User: The target is a DOMON-like domain-containing protein from Synechococcales: MGRHPVMVRQVCPLIPFDHAQCPAVFATAEFVWTEDAALELSFSLGPKLAESCVDGLLFNSTKEENTSQRQDNLWKHTCFEAFLARPGDEGYWEVNIAPNGDWNLYQFSSYRTGGMAEPLAEPPEVHFSFERVGCRCTIQIPLQPWWPHAEIPEIALSMVLEDRSKCLSYWALSHPADKPDFHDRRGFLRW

The starting nanobody is: QVQLVESGGGMVQPGGSLRLSCAASGFTFSRAVMAWVRRAPGKGPEWVSTIGSILNTPYYADSVKGRFTISRDNAKNTLYLQMNSLKPEDTALYYCARAAGGVIYYTLEGLKYWGQGTQVTVSS

Predicted complex (target, then binder):
Amino acid sequence: MGRHPVMVRQVCPLIPFDHAQCPAVFATAEFVWTEDAALELSFSLGPKLAESCVDGLLFNSTKEENTSQRQDNLWKHTCFEAFLARPGDEGYWEVNIAPNGDWNLYQFSSYRTGGMAEPLAEPPEVHFSFERVGCRCTIQIPLQPWWPHAEIPEIALSMVLEDRSKCLSYWALSHPADKPDFHDRRGFLRW
Amino acid sequence: QVQLVESGGGMVQPGGSLRLSCAASGFTFSRAVMAWVRRAPGKGPEWVSTIGSILNTPYYADSVKGRFTISRDNAKNTLYLQMNSLKPEDTALYYCARAAGGVIYYTLEGLKYWGQGTQVTVSS
């Protein structure tokens, strides 16, 4: 038996916080919610300019030893992120995925409060690849047992991109605060 | 004690079909990313297909898309490869493999445990 029916599919552009000081790329994220106990995410980057590519970005996408490890501070480098909250709850979860498959999942009791590694989290399945002129990261995240089955989350999608000068840019669905703040609940999609 | 035992190979004419099986033991099969790899005569190994463990998402090399179907039966700890519309260039020793972790590569990278293989020969 294969996949359950898709309940929600959403494709969104991600916009940089600082349009003047960011890589010249288009960024998109896709969120797919099914009846299964998993969340699917897909992040894509492509060049804005015909002669450019993602070569100016650092992905740390290869390892000599091929094991995904649970790690803190992944956002200090190129990192794909999702935030999930139950409708009506102040608490939420933060997912961090690096292109090399390193990951973490945190639970928070409220805005930036009580953050700790989710003890029931299981490792995601991650595929990162360079395409002709861009890249794609596809991720499947096990939801059980830490997320209630069948409840569609309020969700935010974001990424941090590190360039070869070691500068970080912050990309999200929206930037409601006057600083980069992926935890701001005003940036979450609601259903 | 990871063990992977392939079966189902044989001789078949072009256009024919075969179904390969891989019996797995020594690890939690339902949580493992599994793959098929082949080695054609005189060539190095080539990645054929991978199946994820979370949603059973299948992935295929371009050379086999539309003709091969990977599947798994977690209750029987068995991986399958249904091969249809077989061509002479599909002739190879086919290996069942288990990935080391949850990263999906469209290459041999990360395939840490391999079986002994089952021979598939496609000839007229």

Where do they meet?

Expert: The nanobody's CDR loops cover a patch of target strands and loops, including the stretch from E122 to H127 and the nearby A38, E40, Q140 and P142. Numbering runs sequentially along each chain, with no antibody scheme. All structures and outcomes here are computed predictions about the interface, not measurements. Each mutant is compared with the parent sequence, meaning the best design so far.

User: What does L55Q in the binder's CDR2 do?

Expert: L55Q gives a large predicted loss. Leucine rests against target A38, E40 and Q140, whereas the glutamine mutant cannot be placed reliably. A polar amide probably suits this patch less than a hydrocarbon side chain does.

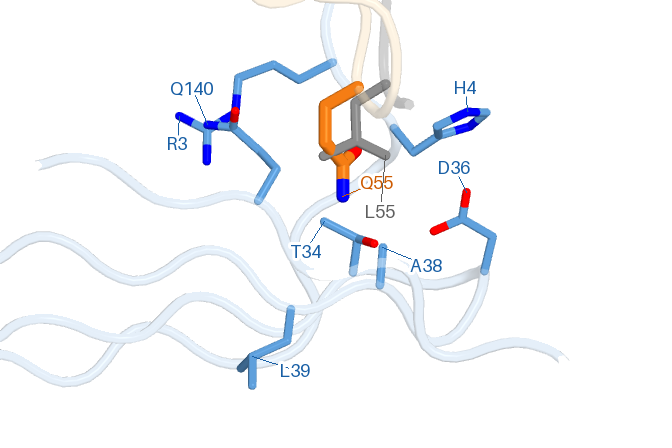
L55Q near target D36, A38 and Q140, with the old side chain gray, the new one orange and target residues blue. These views use one predicted model apiece and draw its polar contacts as dashes; only those that persist from model to model count as bonds in the text.

User: And I54E, next door?

Expert: I54E is predicted to impair binding severely. Isoleucine lies against target P124, E125, Q140 and P142, and its backbone hydrogen-bonds to E125. The mutant's position is uncertain, but glutamate would plausibly give up nonpolar packing while bringing negative charge beside E125.

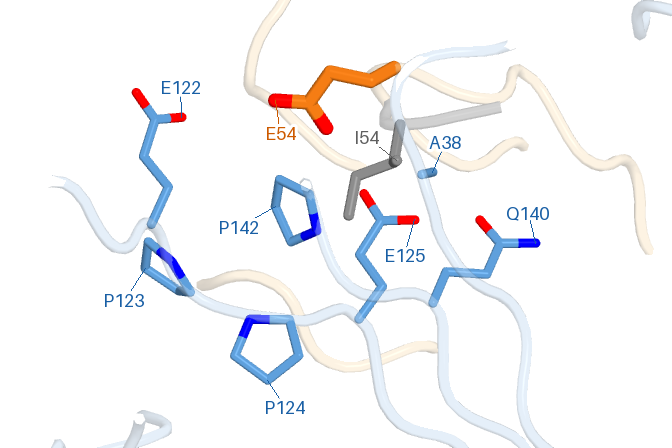
I54E laid onto the parent's pose, near target P124, E125, Q140 and P142.

User: How does T57L fare?

Expert: The T57L mutant is far less likely to bind, by the model. This CDR2 threonine hydrogen-bonds to target Q140. Leucine's side chain cannot, which may explain the result, though no dependable mutant structure confirms it.

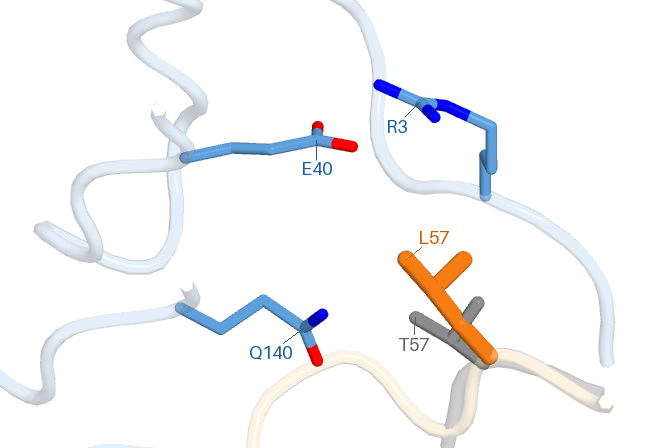
T57L with target R3, E40 and Q140.

User: What about R31L in CDR1?

Expert: R31L brings a large predicted loss. Arginine forms a salt bridge with target E122, and leucine has no charge to offer. The model settles on no trustworthy arrangement for the mutant, so the missing charge pair is an inferred cause.

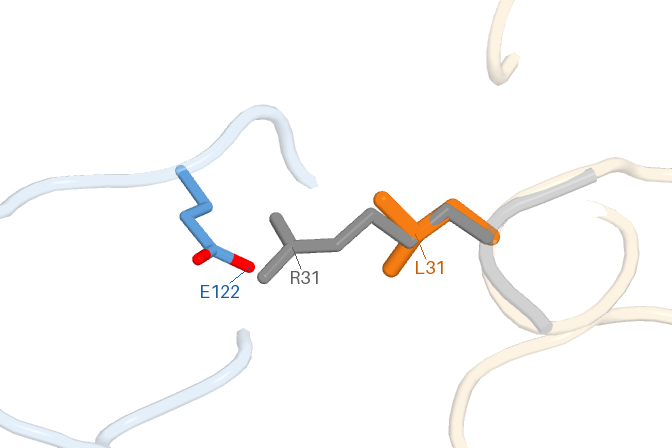
R31L with target E122.

User: Back in CDR2, what happens with S53D?

Expert: S53D is predicted to impair binding greatly. Serine hydrogen-bonds to target E125 through both backbone and side chain. How the mutant sits is unclear, but trading a hydroxyl for a carboxylate probably turns attraction into repulsion.

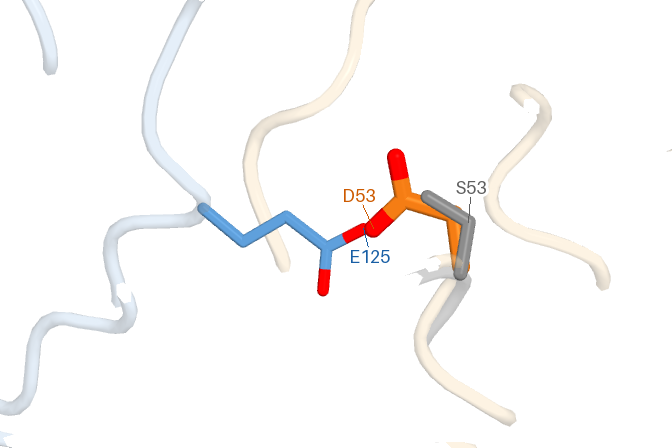
S53D laid onto the parent's pose, beside target E125.

User: And the replacement G52R?

Expert: With G52R, the model makes binding far less likely. This CDR2 glycine only grazes target E125, and the mutant has no reliable placement. Although arginine could pair with a glutamate, there may be too little room here. The starting design remains the parent sequence.

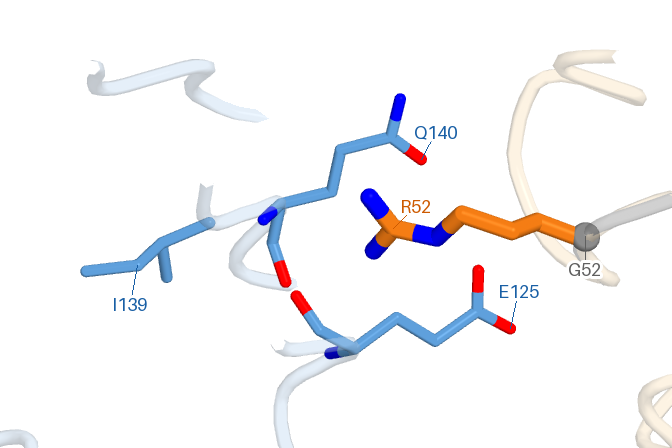
G52R laid onto the parent's pose, near target E125, I139 and Q140.

User: What does V103L do in CDR3?

Expert: V103L leaves predicted binding essentially unchanged. Valine brushes target S68, N100, G101 and V126, while the longer leucine sits more firmly against N100 and V126. That closer contact brings no evident benefit, so valine stays.

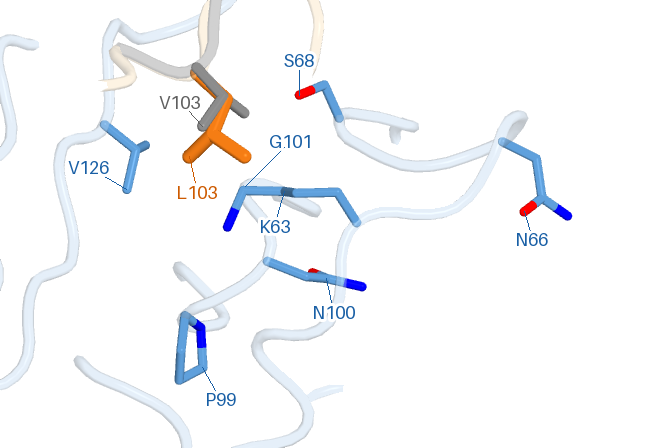
V103L among target S68, N100, G101 and V126.

User: How about Y106T, further along that loop?

Expert: Y106T is a predicted gain and enters the parent sequence. Tyrosine leans on target H127, which the smaller threonine scarcely reaches. Meanwhile, the backbone of binder G102 gains a hydrogen bond to target S68. Removing the bulky ring may let CDR3 settle more favorably.

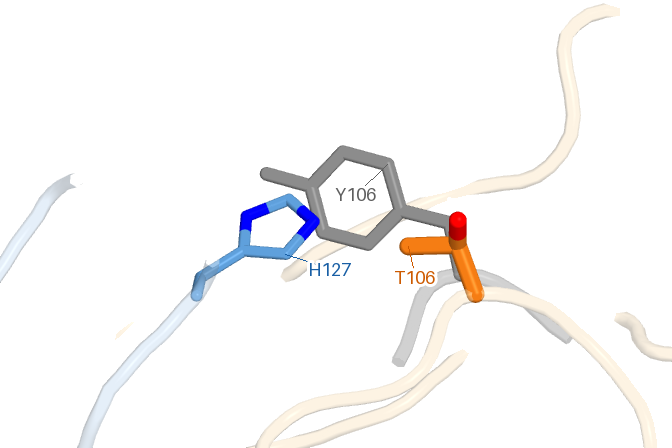
Y106T beside target H127.

User: On that background, what does L55S do?

Expert: L55S is predicted to impair binding sharply. In this parent, leucine covers target D36, A38, E40 and Q140. Serine keeps only Q140 of these and adds a hydrogen bond to target E125, while binder T57 loses its bond to Q140. Together with L55Q, this suggests that the position needs nonpolar bulk, for which a new hydrogen bond is a poor substitute.

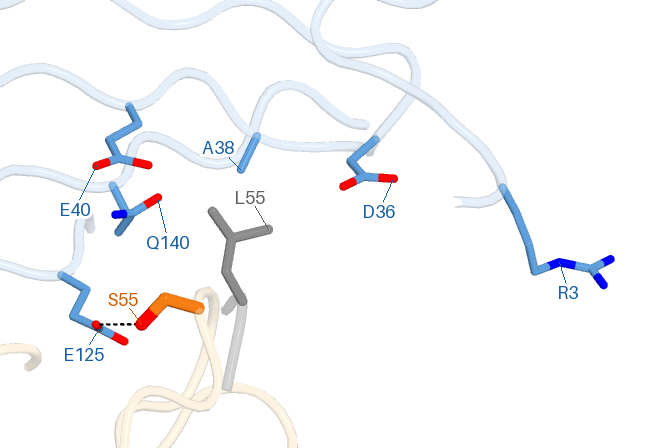
L55S with target D36, A38, E40, E125 and Q140.

User: What about G52A?

Expert: G52A is a predicted loss. Glycine's faint contact with target E125 becomes faint contact with E125 and Q140. Elsewhere, binder I104 gains packing against target E125, and binder T106 both presses against and hydrogen-bonds to target H127. These additions do not explain the loss. Since arginine also fares poorly, CDR2 may need glycine's small size or backbone freedom here.

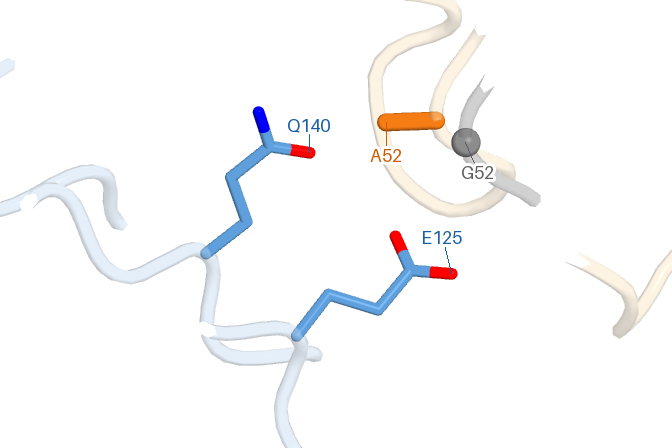
G52A near target E125 and Q140.

User: And T57W?

Expert: The T57W mutant is much less likely to bind, by the model. Threonine's hydrogen bond to target Q140 is present in the parent, but the mutant complex is too uncertain to read. Tryptophan and leucine are both larger and lack the hydroxyl, so either size or chemistry could be responsible.

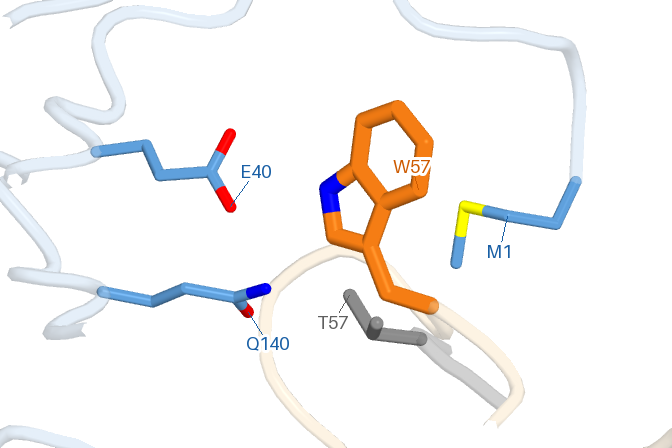
T57W with target M1, E40 and Q140.

User: What comes of G102R in CDR3?

Expert: G102R is predicted to improve binding, and it joins Y106T in the parent sequence. Glycine's backbone hydrogen-bonds to target S68 and to the backbone of V126. Arginine drops the S68 bond but keeps the V126 pairing, stretches along target P123, P124 and E125, and hydrogen-bonds to the P123 backbone. Its long, positively charged side chain seems well suited to this acidic stretch.

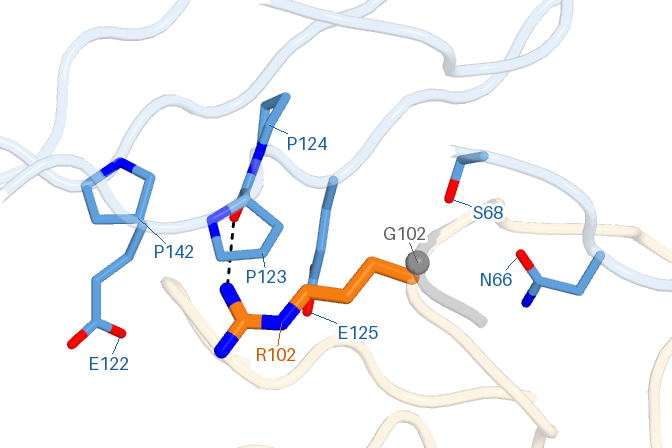
G102R near target S68, E122, P123, P124 and E125.

User: How does A100F, also in CDR3, fare?

Expert: A100F gives a predicted gain and is carried forward. Alanine touches target N66, whereas phenylalanine lies against target E64, perhaps covering the nonpolar part of that side chain. Binder R102 gains a backbone hydrogen bond to target S68, and binder I104 now meets target E125. In exchange, binder I54 loses its backbone bond to E125, and binder Y105 its packing against N66. The benefit may therefore reflect a wider adjustment as well as the ring itself.

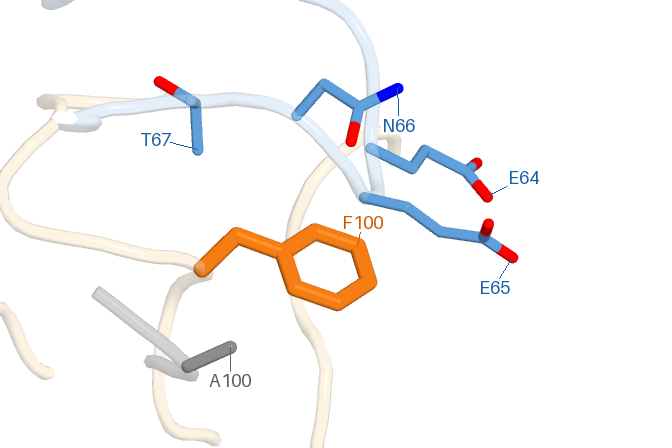
A100F beside target E64, E65, N66 and T67.

User: What if R102G now puts glycine back?

Expert: R102G produces a large predicted loss. In this parent, arginine also forms a salt bridge with target E122. Glycine retains the backbone bonds to target S68 and V126 but gives up that bridge, the P123 hydrogen bond and the packing along P123 to E125. Binder I104 also loses contact with E125. New contacts from binder I54 to target P124 and from the binder's G110 backbone to target E64 do not compensate. The arginine side chain appears to matter on both backgrounds, and it stays.

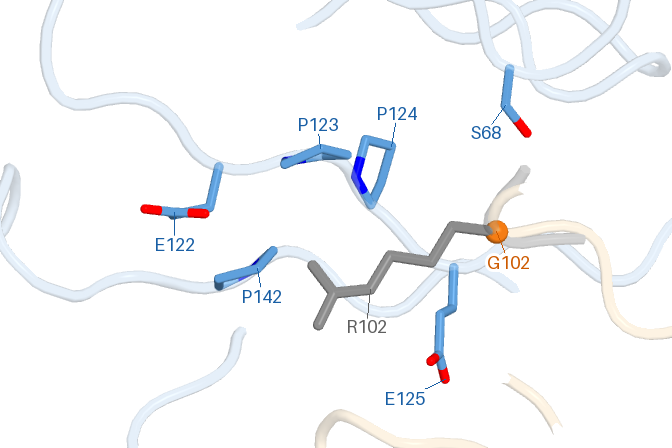
R102G with target S68, E122, P123, P124 and E125.

User: What does Y105I do?

Expert: Y105I makes the nanobody less likely to bind, by the model. This CDR3 tyrosine only skims target K63 and T67, and isoleucine makes no consistent target contact. Such light contacts explain little, though the ring might also help shape the loop.

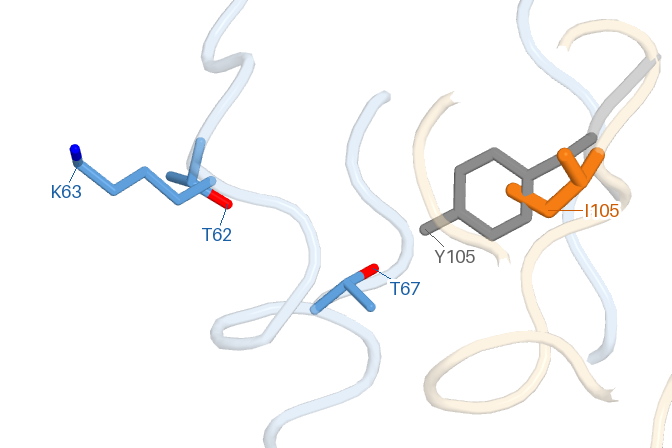
Y105I near target T62, K63 and T67.

User: Which design ranks best overall?

Expert: The one combining A100F, G102R and Y106T, a large predicted gain over the start with a confidently modelled interface: QVQLVESGGGMVQPGGSLRLSCAASGFTFSRAVMAWVRRAPGKGPEWVSTIGSILNTPYYADSVKGRFTISRDNAKNTLYLQMNSLKPEDTALYYCARAFGRVIYTTLEGLKYWGQGTQVTVSS

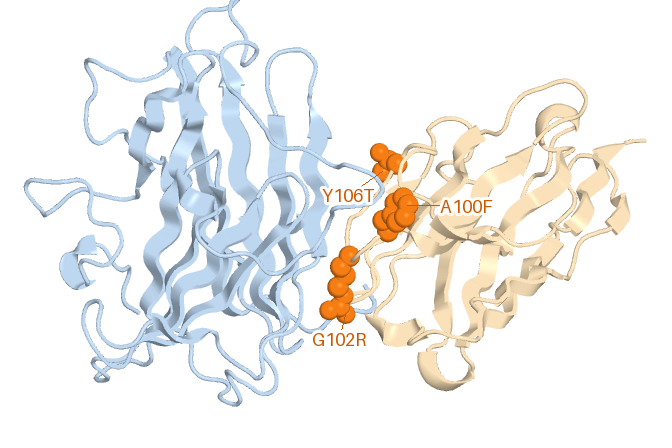
The whole final complex, with the target pale blue, the binder pale orange and the side chains that differ from the start as orange spheres.

User: So what does this target want from a binder?

Expert: The predictions favor a binder that meets the target's E122 to H127 stretch with positive charge, hydrogen bonds and nonpolar packing. Arginines at binder positions 31 and 102 pair with target E122, while the backbones of binder R102 and I104 bond to that of target V126.

In CDR2, they favor small hydroxyl side chains at 53 and 57, facing target E125 and Q140 respectively, nonpolar bulk at 54 and 55, and glycine at 52. In CDR3, they prefer phenylalanine to alanine at 100, tyrosine to isoleucine at 105 and threonine to tyrosine at 106, while 103 accepts valine or leucine.

They argue against acidic side chains near target E125, polar ones at binder position 55, bulky ones at 57, enlarging 52 and removing either arginine. Extra contacts alone do not ensure a predicted gain, so each side chain has to suit the space and chemistry around it.